Interviewer: The target is a carboxypeptidase regulatory-like domain-containing protein from Actinomycetes: MVLCADGIPEFPSGTLEYIHSGTITGTYDPASTPVFMAVVAYSNEPGTDDWYPAAWDTEHGTAKVLYGAGSALGTLDEGMYDVWVKPVTANEAPLIKSGPIRIT

The starting minibinder is: LHFLAPMDKPLSNAIISKFNNAFMEFVEENFSEEDLKSFAAFQKEQIRIIESAKTSKEFLEKMYELMAREYPNLVPKFIDFLKEFVKQQ

The two are predicted to dock like this:
Amino acid sequence: MVLCADGIPEFPSGTLEYIHSGTITGTYDPASTPVFMAVVAYSNEPGTDDWYPAAWDTEHGTAKVLYGAGSALGTLDEGMYDVWVKPVTANEAPLIKSGPIRIT
Amino acid sequence: LHFLAPMDKPLSNAIISKFNNAFMEFVEENFSEEDLKSFAAFQKEQIRIIESAKTSKEFLEKMYELMAREYPNLVPKFIDFLKEFVKQQ
Repeated sequence: MVLCADGIPEFPSGTLEYIHSGTITGTYDPASTPVFMAVVAYSNEPGTDDWYPAAWDTEHGTAKVLYGAGSALGTLDEGMYDVWVKPVTANEAPLIKSGPIRIT
Repeated sequence: LHFLAPMDKPLSNAIISKFNNAFMEFVEENFSEEDLKSFAAFQKEQIRIIESAKTSKEFLEKMYELMAREYPNLVPKFIDFLKEFVKQQ
């Protein structure tokens, strides 16, 4: 992942690496809060089939999902995308727009 | 898979979260580049299992069946993973 001058993370389309969410605010316990991520075209909202199981990255306070050939996300065309996060608790599953990324 | 018998209790968010976190480590450690080519479809089925299973035992059994179908060569390591996962619950 490379940050460009505008602060948007960039990923070469042929890379195989984790996409991280932005910092997730709130008091979520990683041991009891399943988290899911979606990466969708910029300004779109995720549909039912866009969500994948993600993992917590407790060191950085983020969620992560693998991007690239063979990963759940696969490869994406060049362009801008929005990263979404869905932490699931007993009473809520908020859809959090985490921030944009660019595929190059 | 008699070692799953203690998991015959309602599926909870805690089990789902702990499984997903631990399983991502299993994938990082054990999946080859070739294994990863089909992982998107695997994870879609993982979500369907999460949404449909009523007990933790059913969830883990269905994850085992999925692994055995899609990645039979990883089954011995996945059995070890499941045993350790159950032991820690």

Designer: All structures and binding changes here are computed predictions, not observations.

Interviewer: Does the first swap, I16F, improve the fit to the target?

Designer: No, predicted binding is far worse. Ile16, in the binder's first helix, rests against the target's Pro34, and with phenylalanine no reliable complex emerges. The aromatic ring may be too bulky for that spot.

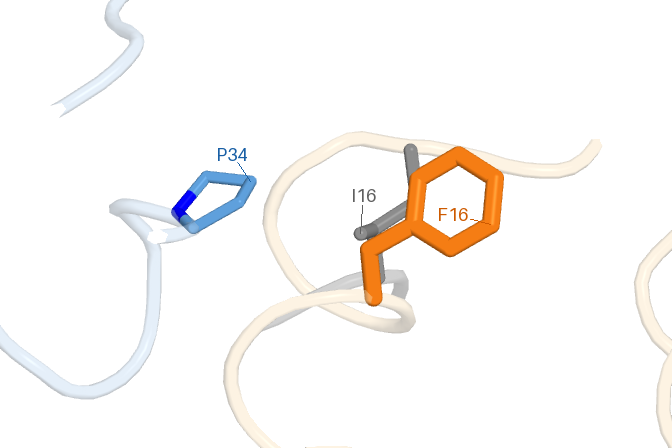
I16F beside the target's Pro34, with the old side chain gray, the new one orange and the target blue. Here and below, any dashes link polar atoms that lie close in one sampled model; the text follows the consensus of the predictions, so the two can differ.

Interviewer: Would you keep I47W or drop it?

Designer: Drop it; modelled binding suffers badly. Ile47, in the second helix, lies against the target's Tyr52 and Pro53. The tryptophan variant has no dependable placement, perhaps because its large ring holds the helix away from them.

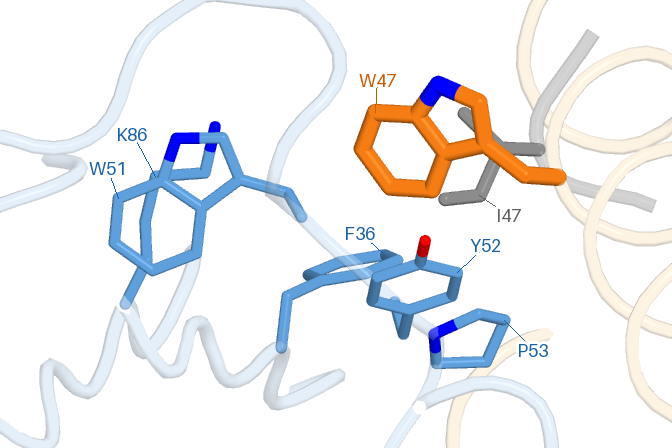
I47W with the target's Phe36, Trp51, Tyr52 and Pro53.

Interviewer: Where does N21M stand relative to the parent sequence, the best so far?

Designer: About level in predicted binding, so Asn21 stays. From the first helix, it hydrogen-bonds to the backbone of the target's Trp56. Methionine instead nestles against Pro30, Ala55 and Trp56 there, and that nonpolar contact may offset the lost bond.

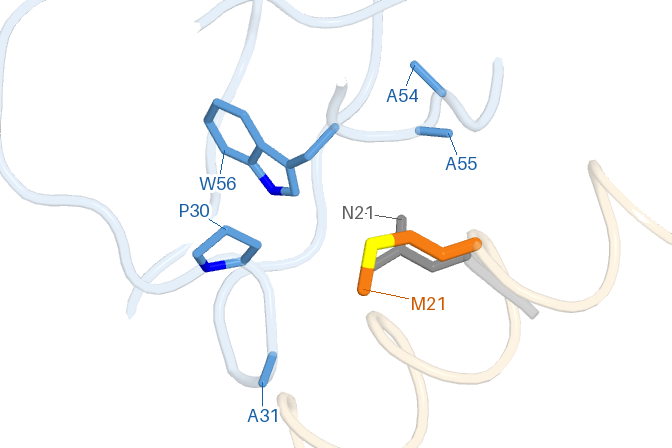
N21M with the target's Pro30, Ala55 and Trp56.

Interviewer: Does N13V make the interface more complementary?

Designer: No, computed binding falls sharply. Asn13, in the first helix, touches the target's Pro34, whereas valine leaves the docking uncertain. Valine branches right beside the backbone, which may suit this helical site poorly.

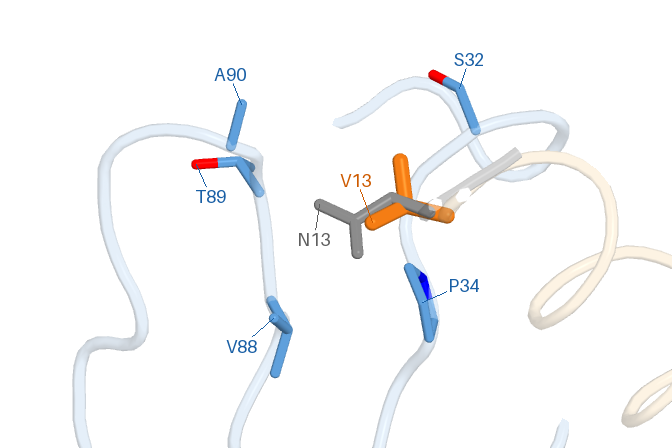
N13V with the target's Pro34, Thr89 and Ala90.

Interviewer: Is K37S one to keep?

Designer: It could go either way; predicted binding hardly shifts, and the parent sequence retains lysine. Both residues only graze the target's Gly70 from the second helix, so this side chain probably contributes little.

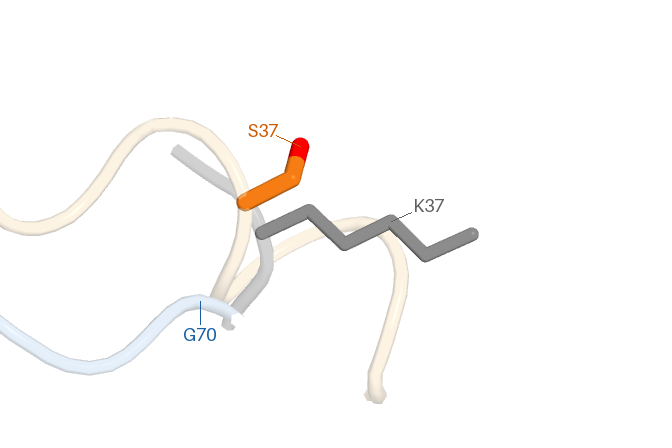
K37S beside the target's Gly70.

Interviewer: How does E29K compare with the parent sequence?

Designer: It is ahead in predicted binding, and Lys29 is carried forward. Neither residue at this first-helix position makes lasting contact with the target, so the contacts don't explain the gain. Reversing the charge might suit the target's overall acidity.

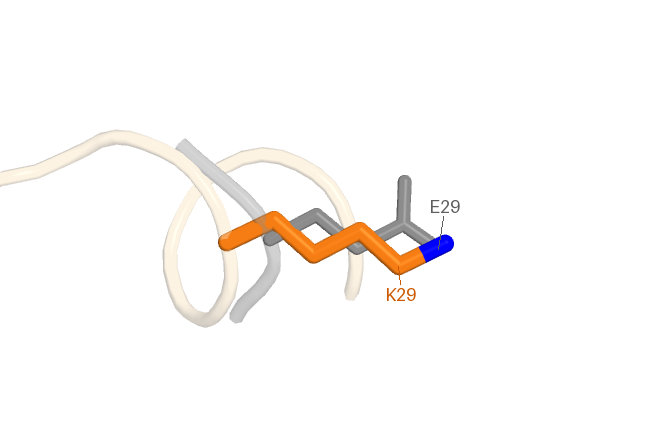
E29K, with no target residue near enough to be drawn.

Interviewer: Does Q46I improve the fit?

Designer: No, binding is expected to be much weaker. Gln46, in the second helix, leans on the target's Pro53, and isoleucine gives no trustworthy complex. A stiffer, branched side chain may be unable to lie along the proline as glutamine does.

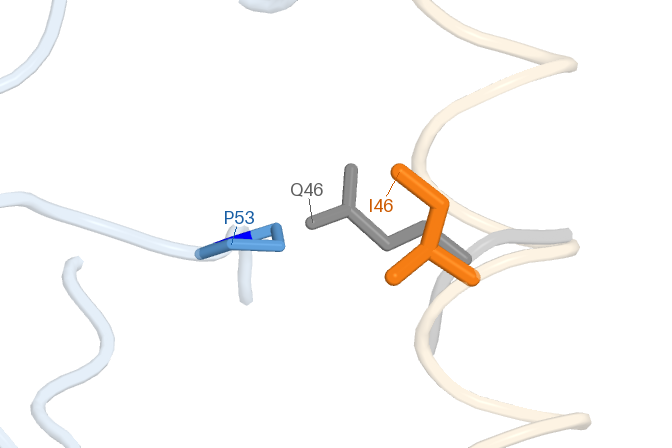
Q46I beside the target's Pro53.

Interviewer: Would you keep or drop M24F?

Designer: Drop it; predicted binding is far poorer. Met24, in the first helix, fits among the target's Tyr18, Ala54 and Ala55. With phenylalanine the binder's position becomes unclear, suggesting that a rigid ring cannot follow the contour that methionine bends around.

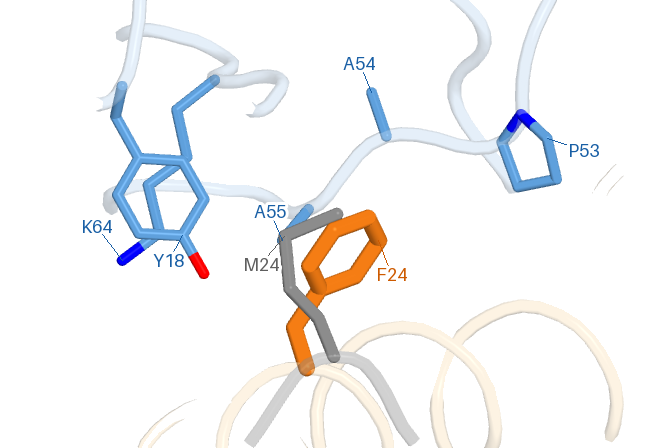
M24F with the target's Tyr18, Ala54 and Ala55.

Interviewer: Where does K18W stand?

Designer: Behind the parent sequence in modelled binding. Lys18, in the first helix, meets the target's Ala31, and the variant cannot be placed with confidence. Tryptophan may be too broad beside that loop, though this contact alone says little.

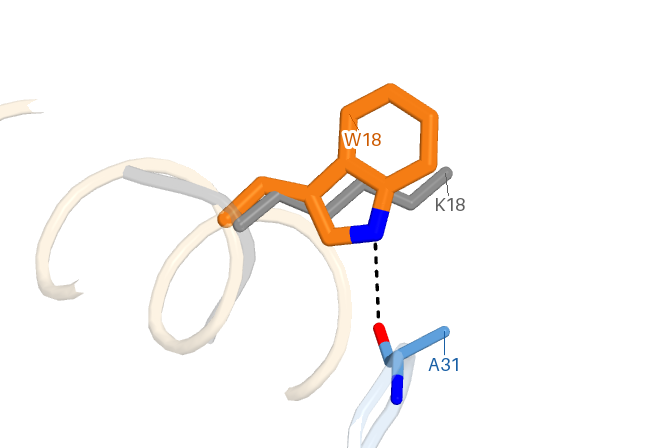
K18W beside the target's Ala31.

Interviewer: Does I16G give a better match to the target?

Designer: No, predicted binding drops steeply, with no reliable docking. Glycine removes the side chain that meets the target's Pro34 and tends to loosen helices. Since phenylalanine also fares badly, binder position 16 seems to need a medium-sized nonpolar group.

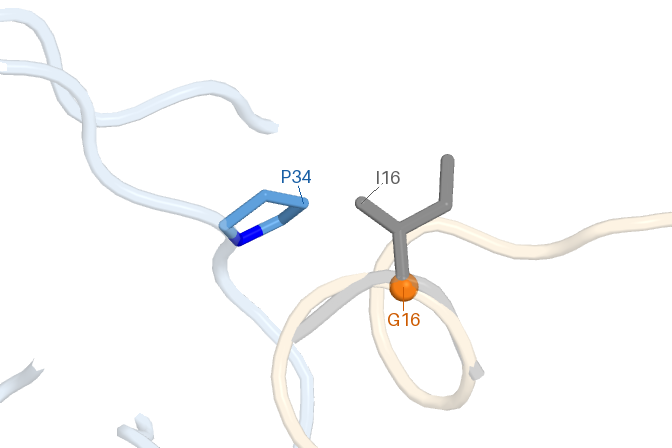
I16G laid onto the parent sequence's pose, beside the target's Pro34.

Interviewer: Would you hold on to F39Y?

Designer: Yes; computed binding improves, so Tyr39 joins Lys29 in the parent sequence. Phe39, in the second helix, only brushes the target's Gly70 and Ala72, and tyrosine brushes Ser71 as well. Its hydroxyl may suit that loop's exposed polar groups. Elsewhere, the binder's Met24 picks up the target's Lys64, and its Ile47 reaches the target's Phe36, so a small resettling could also contribute.

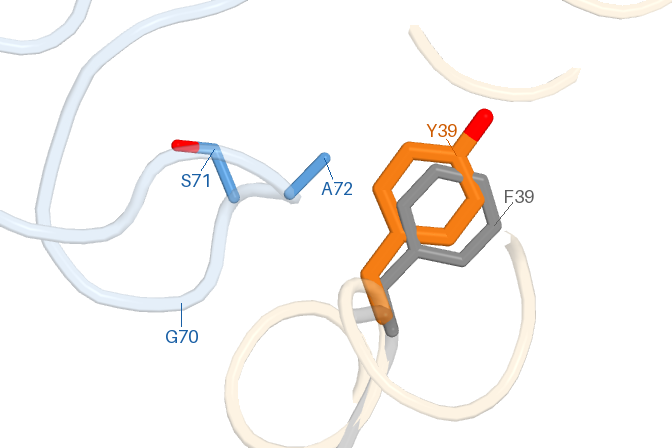
F39Y with the target's Gly70, Ser71 and Ala72.

Interviewer: How does S17L rank against that parent sequence?

Designer: Far behind in predicted binding. Ser17, in the first helix, hydrogen-bonds to the backbone of the target's Pro30 and Thr33 while tucked against Ser32, Thr33 and Pro34. Leucine has no hydroxyl and probably crowds this loop, and no convincing complex results.

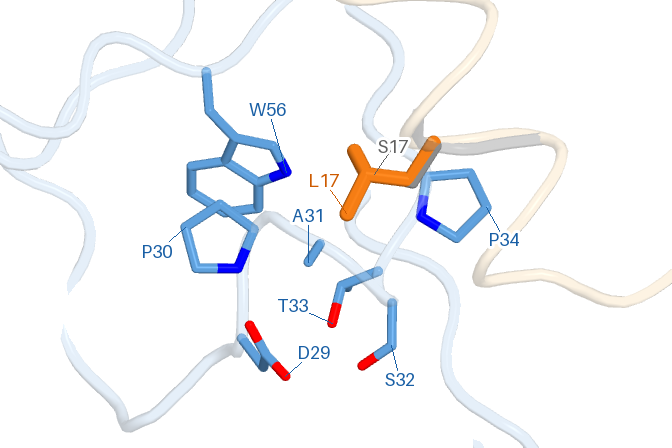
S17L laid onto the parent sequence's pose, with the target's Asp29 through Pro34 and Trp56.

Interviewer: Does N13L improve complementarity?

Designer: Yes, predicted binding improves greatly, and Leu13 is carried forward. Where asparagine meets only the target's Pro34, leucine also reaches Thr89 and Ala90 on another loop. In the binder's second helix, Lys37 and Ala40 gain backbone-to-backbone hydrogen bonds with the target's Ala69 and Gly70, respectively. The binder's Gln43 also bonds to the backbone of the target's Ala72, while its Met24 lets go of the target's Lys64.

Interviewer: Why would leucine differ so much from valine?

Designer: Both are nonpolar, so shape is the likelier cause. Leucine, like asparagine, branches farther from the backbone than valine does. It also favors helices, and may bridge the loops in a way that seats the whole binder better.

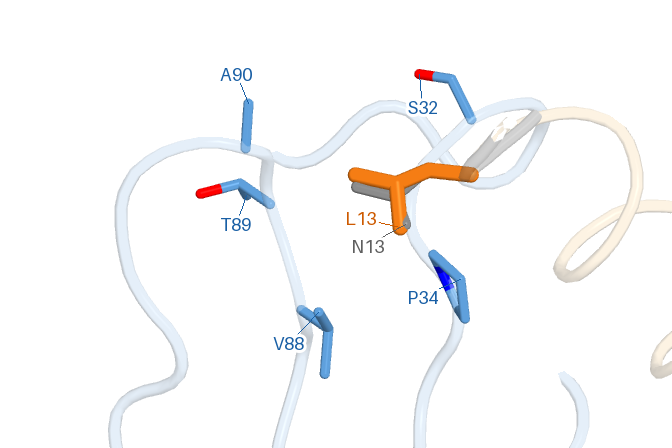
N13L with the target's Pro34, Thr89 and Ala90.

Interviewer: Do you keep S17K or drop it?

Designer: Drop it; modelled binding suffers heavily, and the docking is uncertain. Lysine can donate hydrogen bonds, but is probably too long to reproduce serine's bonds to the backbone of the target's Pro30 and Thr33. Together with the S17L round, this points to a tight space.

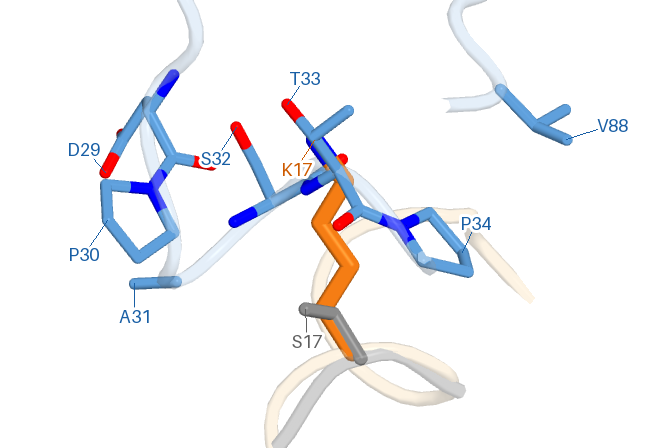
S17K laid onto the parent sequence's pose, with the target's Asp29 through Pro34 and Val88.

Interviewer: Where does E28I land relative to the parent sequence?

Designer: Far behind in computed binding. Glu28, in the first helix, both lies against the target's Tyr18 and hydrogen-bonds to it. Isoleucine keeps the touch but loses the bond, and the second helix's bonds to the target's Ala69, Gly70 and Ala72 vanish too. The carboxylate may therefore help anchor the binder's orientation.

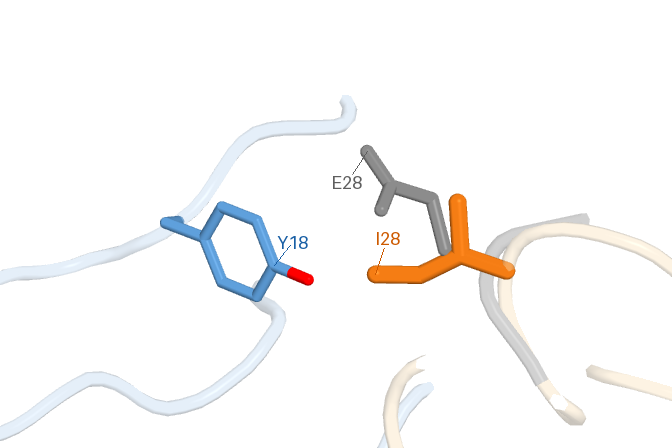
E28I beside the target's Tyr18.

Interviewer: Does A40G help the surfaces fit?

Designer: No, predicted binding worsens. Ala40 sits against the target's Ala72 and bonds to its Gly70 backbone, whereas glycine only skims Tyr52 and Ala72. The binder's Leu36, Lys37 and Tyr39 also lose their respective holds on the target's Leu16, Ala69 and Ser71, although its Met24 regains the target's Lys64. Alanine's methyl probably both fills a small gap and steadies the second helix.

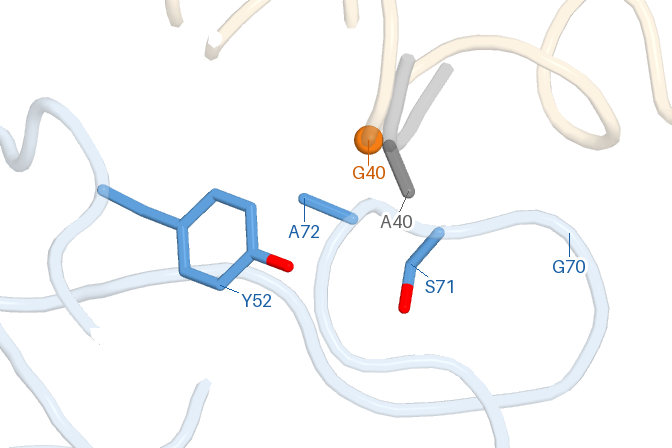
A40G with the target's Tyr52, Gly70, Ser71 and Ala72.

Interviewer: Would you keep A14L?

Designer: No; binding is expected to suffer greatly. Ala14, in the first helix, sits against the target's Ser32, and the leucine variant has no dependable bound arrangement. There may be room for little more than a methyl group.

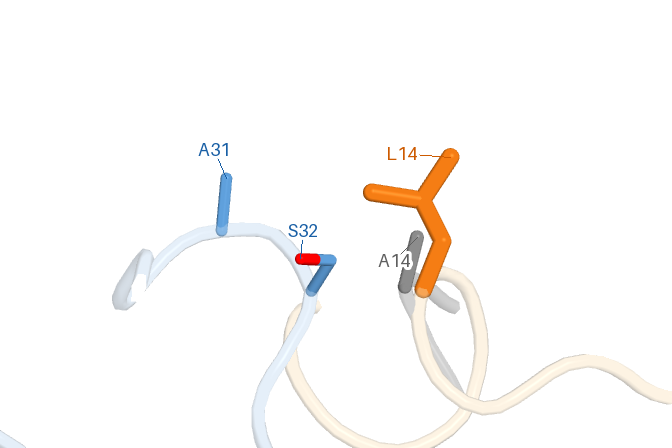
A14L with the target's Ala31 and Ser32.

Interviewer: Which design is best overall?

Designer: The one combining E29K, F39Y and N13L, which has a confidently modelled interface and is predicted to bind far better than the start: LHFLAPMDKPLSLAIISKFNNAFMEFVEKNFSEEDLKSYAAFQKEQIRIIESAKTSKEFLEKMYELMAREYPNLVPKFIDFLKEFVKQQ

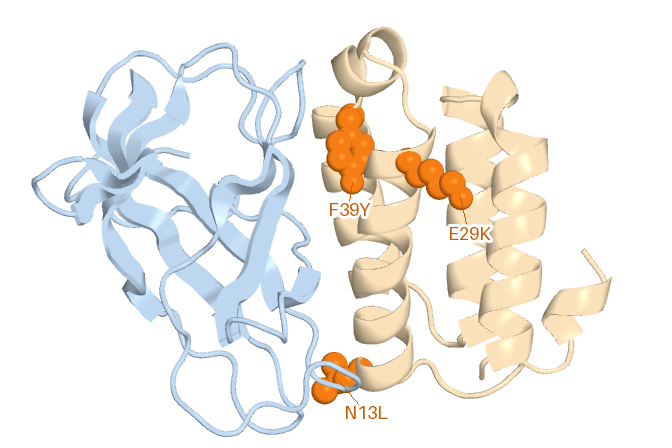
The whole final complex, with the target pale blue, the binder pale orange and the side chains that differ from the start as orange spheres.

Interviewer: What does this target want from a binder?

Designer: The predictions favor closely sized side chains, supported by hydrogen bonds that mostly go to the target's backbone. On the binder's first helix, that means Leu13 and Ile16 around the target's Pro34, with small Ala14 and hydrogen-bonding Ser17 against the same loop. Farther along that helix, flexible Met24 and the carboxylate of Glu28 meet the target's Tyr18.

On the second helix, they favor Tyr39 and small Ala40 beside the target's loop from Gly70 to Ala72, and Gln46 and Ile47 against its Pro53. The binder's Gln43 and Lys44 also bond to the target's backbone, though no round tests them. Lysine is preferred to glutamate at binder position 29 despite lacking a steady contact, while positions 21 and 37 tolerate methionine and serine, respectively.

The predictions argue against aromatic bulk at binder positions 16, 18, 24 and 47, long side chains at 14 and 17, branching next to the backbone at 13, 28 and 46, and glycine at 16 and 40.